Researcher: The target is an endonuclease domain-containing protein from Sphingomonadaceae: MRQNPTPPEAHLWYHLRAKRFEATKFRFQTVLGSYIVDFTSRTAMLAIEIDGDTHATQQDYDATRTSYLECEGFRVLRFTNSDVMTNLDAVLTTIANAISERRK

The starting nanobody, numbered sequentially along its chain, is: QLQLVESGGGLVQAGGSMRLSCAASGTIINYLMGWHRQAPGKQRELVARIADKFTRYDDSVKGRFTISRDNTKNTVYLQMNSLKVEDTAVYYCAARDRSITNGVSAEWDYWGQGTQVTVSS

Modeller: All structures and changes in binding here come from prediction, not measurement.

Researcher: What does Arg49→Tyr + Ile50→Thr in CDR2 do?

Modeller: It ranks far lower than the start. Arg49 lies against the target's Cys71 and hydrogen-bonds to the backbone of Glu70 and Cys71, while Ile50 only grazes Cys71. The variant cannot be placed reliably, so neither mutation can be singled out.

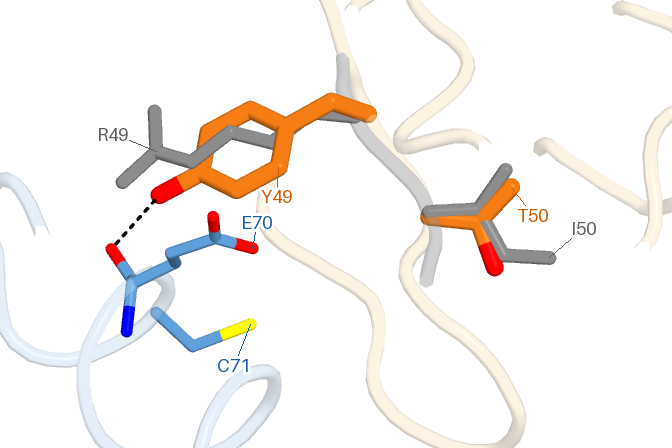
Arg49→Tyr + Ile50→Thr near target Glu70 and Cys71, with the old binder overlaid on the new pose, old side chains gray, new ones orange and target residues blue. In every panel, a dashed line is a polar contact in that particular model; the description keeps to bonds found in a majority of the models.

Researcher: And Gly103→Gln + Val104→Phe in CDR3?

Modeller: Predicted affinity falls sharply. Gly103 makes a backbone hydrogen bond to the target's Arg75, and Val104 rests against its helical Asn97 and Glu101. The added bulk may not fit, but there is no dependable pose to confirm that.

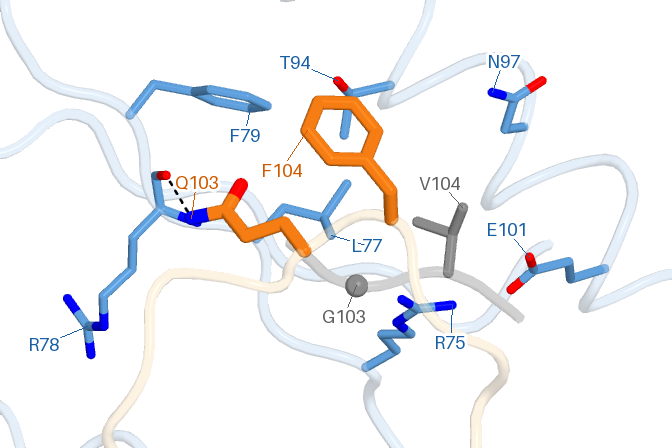
Gly103→Gln + Val104→Phe with target residues including Arg75, Asn97 and Glu101.

Researcher: What about Arg96→Ser + Thr101→Leu, also in CDR3?

Modeller: The pair ranks lower, with an uncertain pose. In the incumbent, Arg96 lies against the target's Arg75 despite their like charges, and Thr101 has no consistent partner.

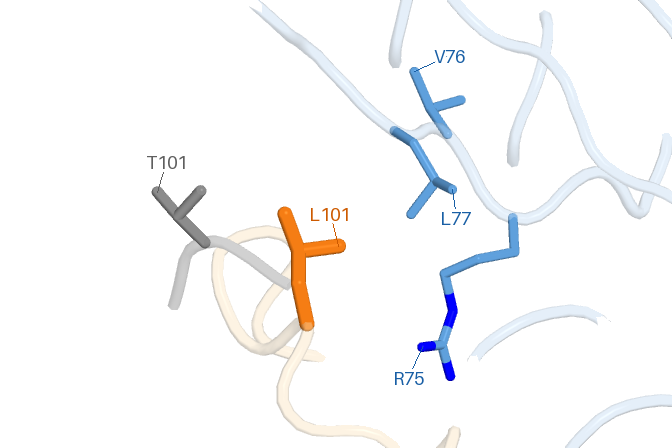
Thr101→Leu near target Arg75, Val76 and Leu77, with the old binder overlaid.

Researcher: And Arg96→Asn alone?

Modeller: It is predicted to impair binding. Removing a positive charge beside the target's Arg75 should ease repulsion, yet no reliable pose results. The long arginine may contribute more than its charge costs.

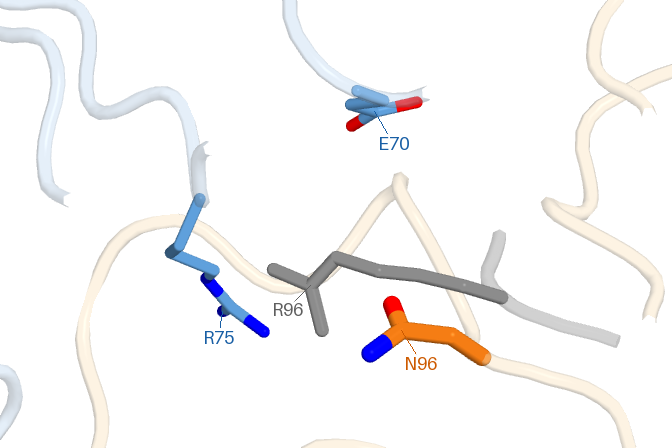
Arg96→Asn with target Glu70 and Arg75.

Researcher: How does Arg49→Tyr + Asp52→Leu + Arg96→Lys fare, across CDR2 and CDR3?

Modeller: It ranks far lower, so the start remains the incumbent. Both contacting arginines go, along with Asp52, which only brushes the target's Thr64 and Ser67. The new contacts are too uncertain to interpret.

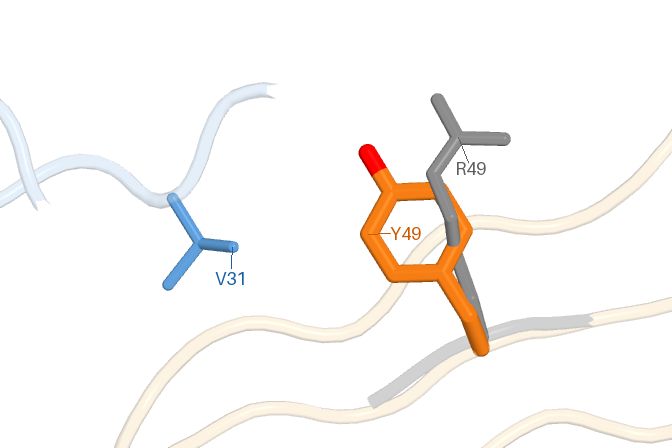
Arg49→Tyr near target Val31, with the old binder overlaid.

Researcher: What happens with Gly103→Asp in CDR3?

Modeller: Predicted affinity rises, making this the incumbent. Asp103 keeps the backbone hydrogen bond to the target's Arg75, and the binder's Glu107 gains a salt bridge to target Arg102. A negative charge may suit this arginine-rich patch, although Asp103 forms no salt bridge itself.

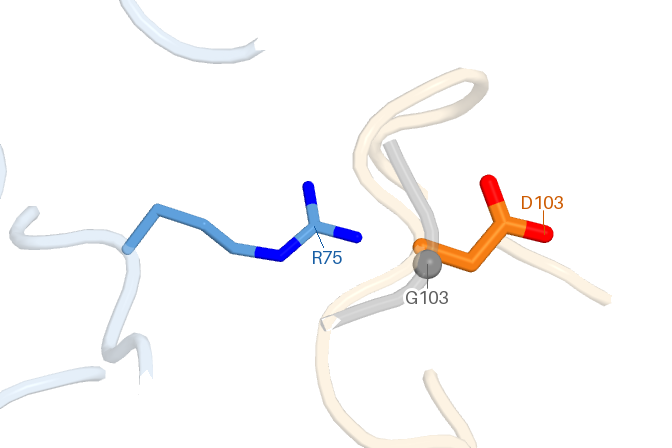
Gly103→Asp with target Arg75.

Researcher: And Ala51→Thr in CDR2?

Modeller: That ranks lower. Alanine sits against the target's Ser67; threonine hydrogen-bonds to it and touches Cys71. The binder's Arg49, Asp52 and Lys53 also gain hydrogen bonds, but Arg98 loses its bond to target Ser67, and Val104 parts from target Glu101. The larger residue may shift how the loops sit, outweighing the new bonds.

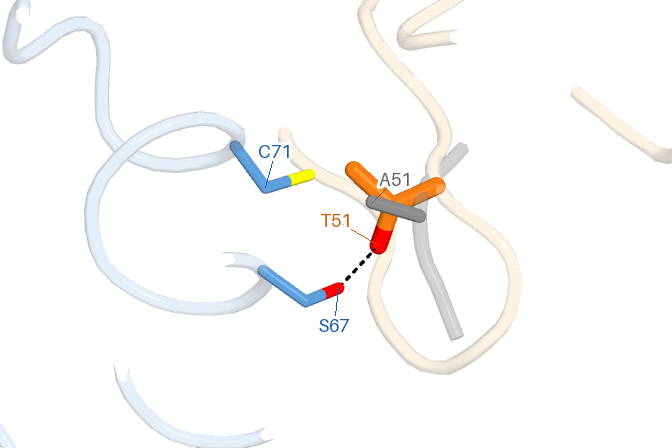
Ala51→Thr with target Ser67 and Cys71.

Researcher: What about Arg49→Asn + Arg96→Ile, in CDR2 and CDR3?

Modeller: Predicted affinity falls steeply, and the placement is unreliable. In the incumbent, Arg49 touches the target's Cys71 and bonds to its backbone, while Arg96 now has a salt bridge to target Glu70. Shorter, uncharged residues probably cannot fill those roles.

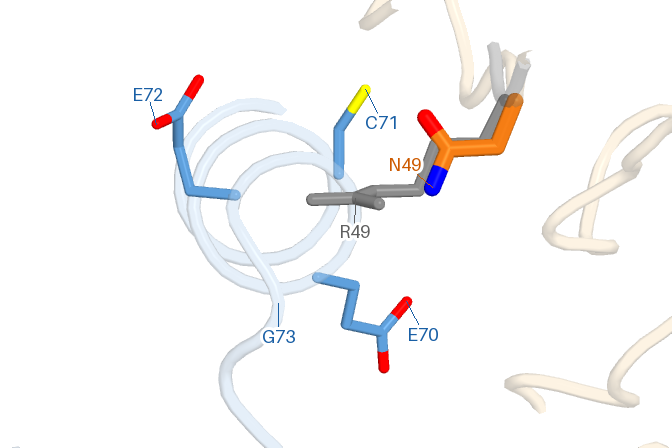
Arg49→Asn with target Glu70, Cys71, Glu72 and Gly73.

Researcher: And Arg56→Lys + Arg98→Ile, in the same two loops?

Modeller: This ranks far higher and becomes the incumbent. Lys56 keeps the salt bridge to the target's Glu72 but loses contact with Cys71. Arg98 has hydrogen bonds to target Ser67 and the Ala63 backbone, plus a salt bridge to Glu70. Ile98 gives these up, stays against Ser67 and Glu70, and adds Thr66. Compact nonpolar packing may suit this helix better, though the trial does not separate the mutations.

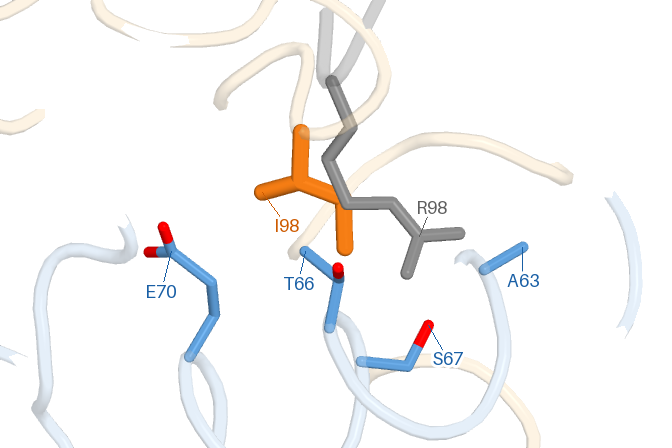
Arg98→Ile with target Ala63, Thr66, Ser67 and Glu70.

Researcher: What does Arg96→Asp do in CDR3?

Modeller: It is predicted to impair binding severely, leaving no trustworthy pose. Aspartate might complement the target's Arg75, but it cannot keep the salt bridge to Glu70 and may repel that residue.

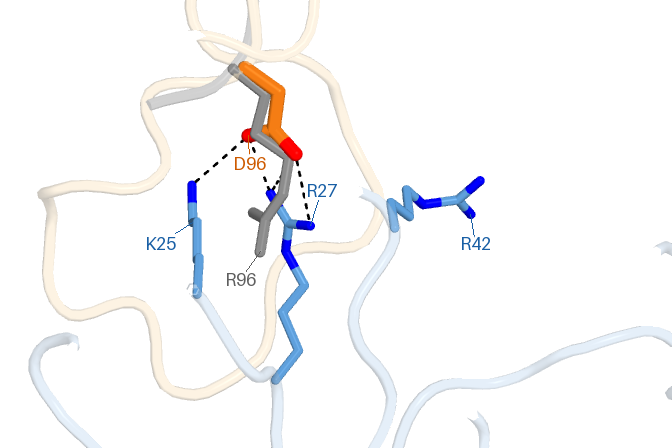
Arg96→Asp near target Lys25, Arg27 and Arg42, with the old binder overlaid.

Researcher: How about Thr55→Ala + Asn102→Ser + Glu107→Tyr, spanning CDR2 and CDR3?

Modeller: Together they are predicted to improve binding, and all are carried forward. Position 55 skims the target's Cys71 either way. Tyr107 trades salt bridges with target Arg75 and Arg102 for packing against both, and adds a backbone hydrogen bond to Glu101.

Ser102 loses asparagine's contacts with target Leu77, Thr94 and the Arg78 backbone, but the binder's Thr101 takes over at Leu77 and Arg78. Lys56 now touches target Cys71, while Asp103 loses its bond to Arg75. No single mutation can take the credit.

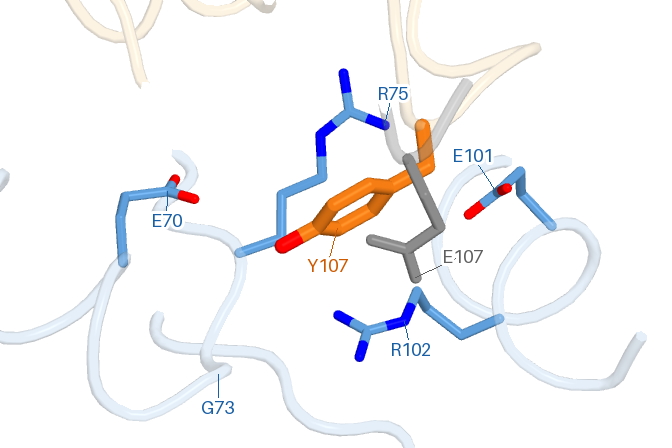
Glu107→Tyr with target residues including Arg75, Glu101 and Arg102.

Researcher: And Tyr107→Asp in CDR3?

Modeller: It ranks far lower. Aspartate keeps none of tyrosine's contacts, and the loop rearranges. The binder's Thr101 swaps its hold on target Leu77 and the Arg78 backbone for packing against Arg78, and Val104 leaves target Arg75. Asp103 regains its bond and binder Leu32 reaches target Cys71, apparently without compensating. The aromatic ring seems to suit the target's arginines better than a short acid does.

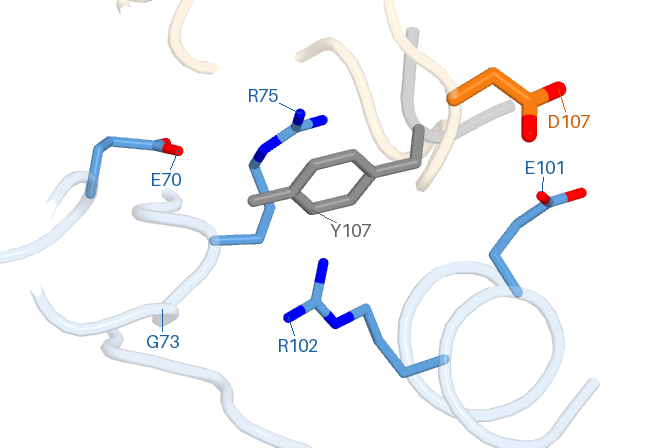
Tyr107→Asp with target residues including Arg75, Glu101 and Arg102.

Researcher: What about Ala51→Thr + Arg96→Ile + Ser105→Trp, across both loops?

Modeller: Predicted affinity falls a long way, with no clear pose. Ser105 has only a glancing contact with the target's Glu101. Changes at 51 and 96 are already unfavorable alone, so tryptophan's effect is unknown.

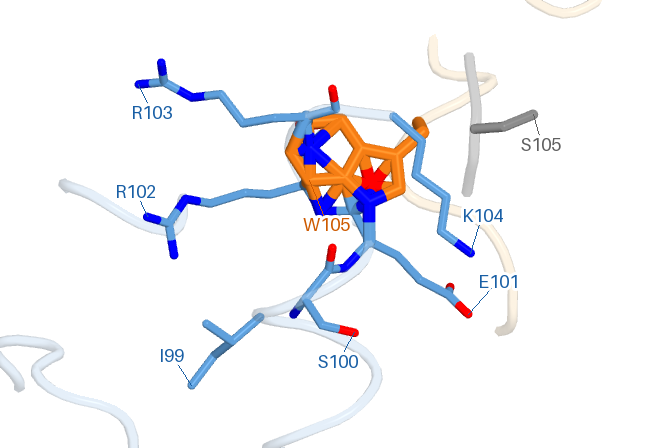
Ser105→Trp near target Ile99 through Lys104, with the old binder overlaid.

Researcher: And Ala106→Asn in CDR3?

Modeller: That ranks far lower. Both residues make the same backbone hydrogen bond to the target's Arg75, so the contacts do not explain the drop.

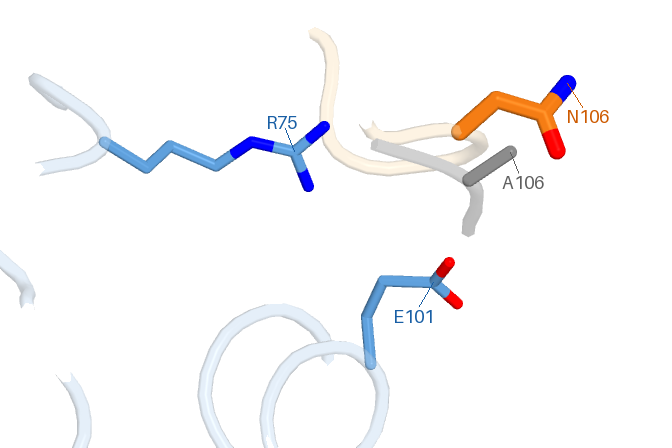
Ala106→Asn with target Arg75 and Glu101.

Researcher: How does Ala51→Asn fare in CDR2?

Modeller: It is predicted to impair binding greatly. The pose is uncertain, but together with the threonine result, this suggests little room where alanine meets the target's Ser67.

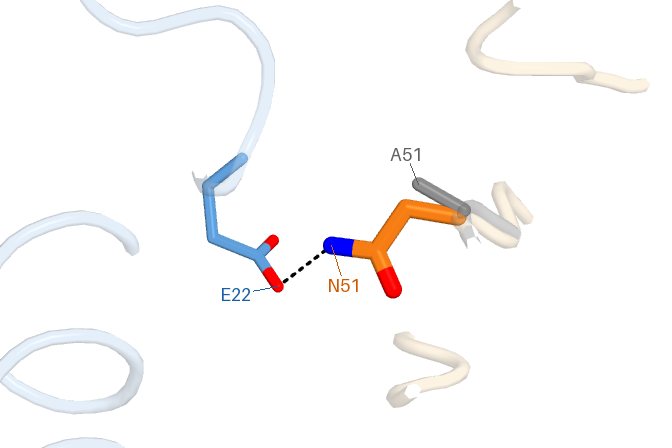
Ala51→Asn near target Glu22, with the old binder overlaid.

Researcher: And Lys56→Leu + Arg96→Gly + Thr101→Gly, in CDR2 and CDR3?

Modeller: The variant ranks far lower and cannot be positioned with confidence. It removes the side chains that form salt bridges to the target's Glu72 and Glu70, and the threonine resting on Leu77. Any of these losses could contribute.

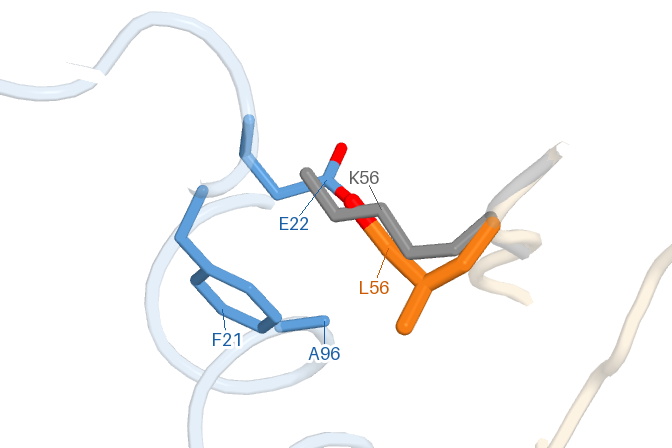
Lys56→Leu near target Phe21, Glu22 and Ala96, with the old binder overlaid.

Researcher: What does Ile98→Val do in CDR3?

Modeller: Predicted affinity falls sharply. Valine still meets the target's Thr66 and Glu70 but no longer reaches Ser67. Isoleucine's extra carbon seems to complete the fit against the helix.

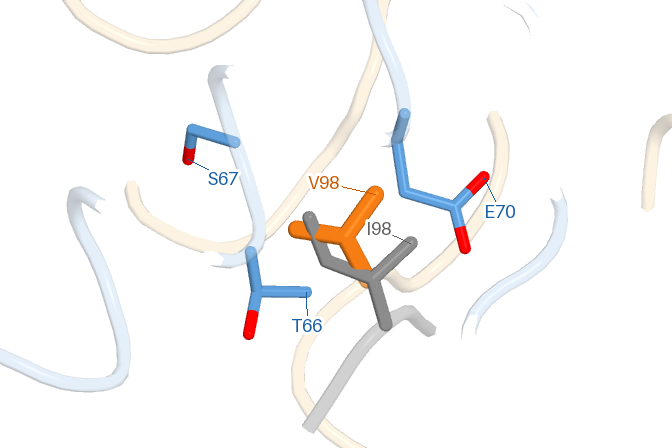
Ile98→Val with target Thr66, Ser67 and Glu70.

Researcher: Which design ranks highest overall?

Modeller: The one carrying Thr55→Ala + Arg56→Lys + Arg98→Ile + Asn102→Ser + Gly103→Asp + Glu107→Tyr. It ranks far higher than the start, with a confidently predicted interface. Its sequence is: QLQLVESGGGLVQAGGSMRLSCAASGTIINYLMGWHRQAPGKQRELVARIADKFAKYDDSVKGRFTISRDNTKNTVYLQMNSLKVEDTAVYYCAARDISITSDVSAYWDYWGQGTQVTVSS

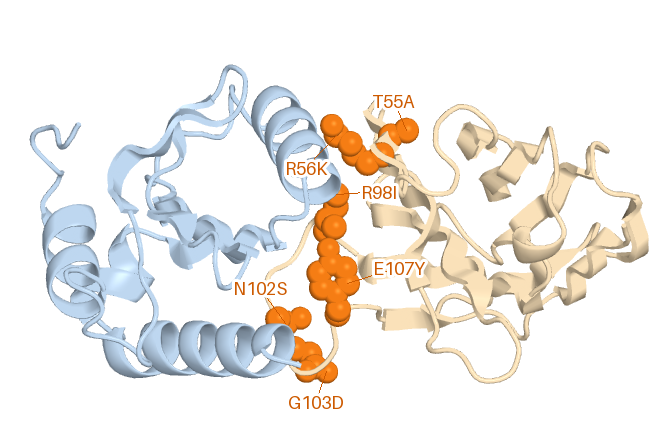
The final complex, with the target pale blue, the binder pale orange and side chains that differ from the start as orange spheres.

Researcher: So what does this target want from a binder?

Modeller: Along the target's helix from Thr64 to Glu72, the predictions favor close packing: a small Ala51, a nonpolar Ile98 long enough to reach Ser67, and the aromatic Phe54, which is never varied. Positive binder residues complete that patch, with Arg49 at the Cys71 backbone, Lys56 at Glu72 and Arg96 at Glu70.

On the target's neighboring strand and second helix, they favor an aromatic Tyr107 against the arginines, supported by the binder's Thr101, Val104 and Ala106, with an acidic residue at 103.

They disfavor enlarging Ala51 or Ala106, shortening Ile98, putting aspartate at 107, or replacing Arg96 merely because a like charge is nearby. Replacing Arg49 also looks costly, though it is only ever changed alongside other residues.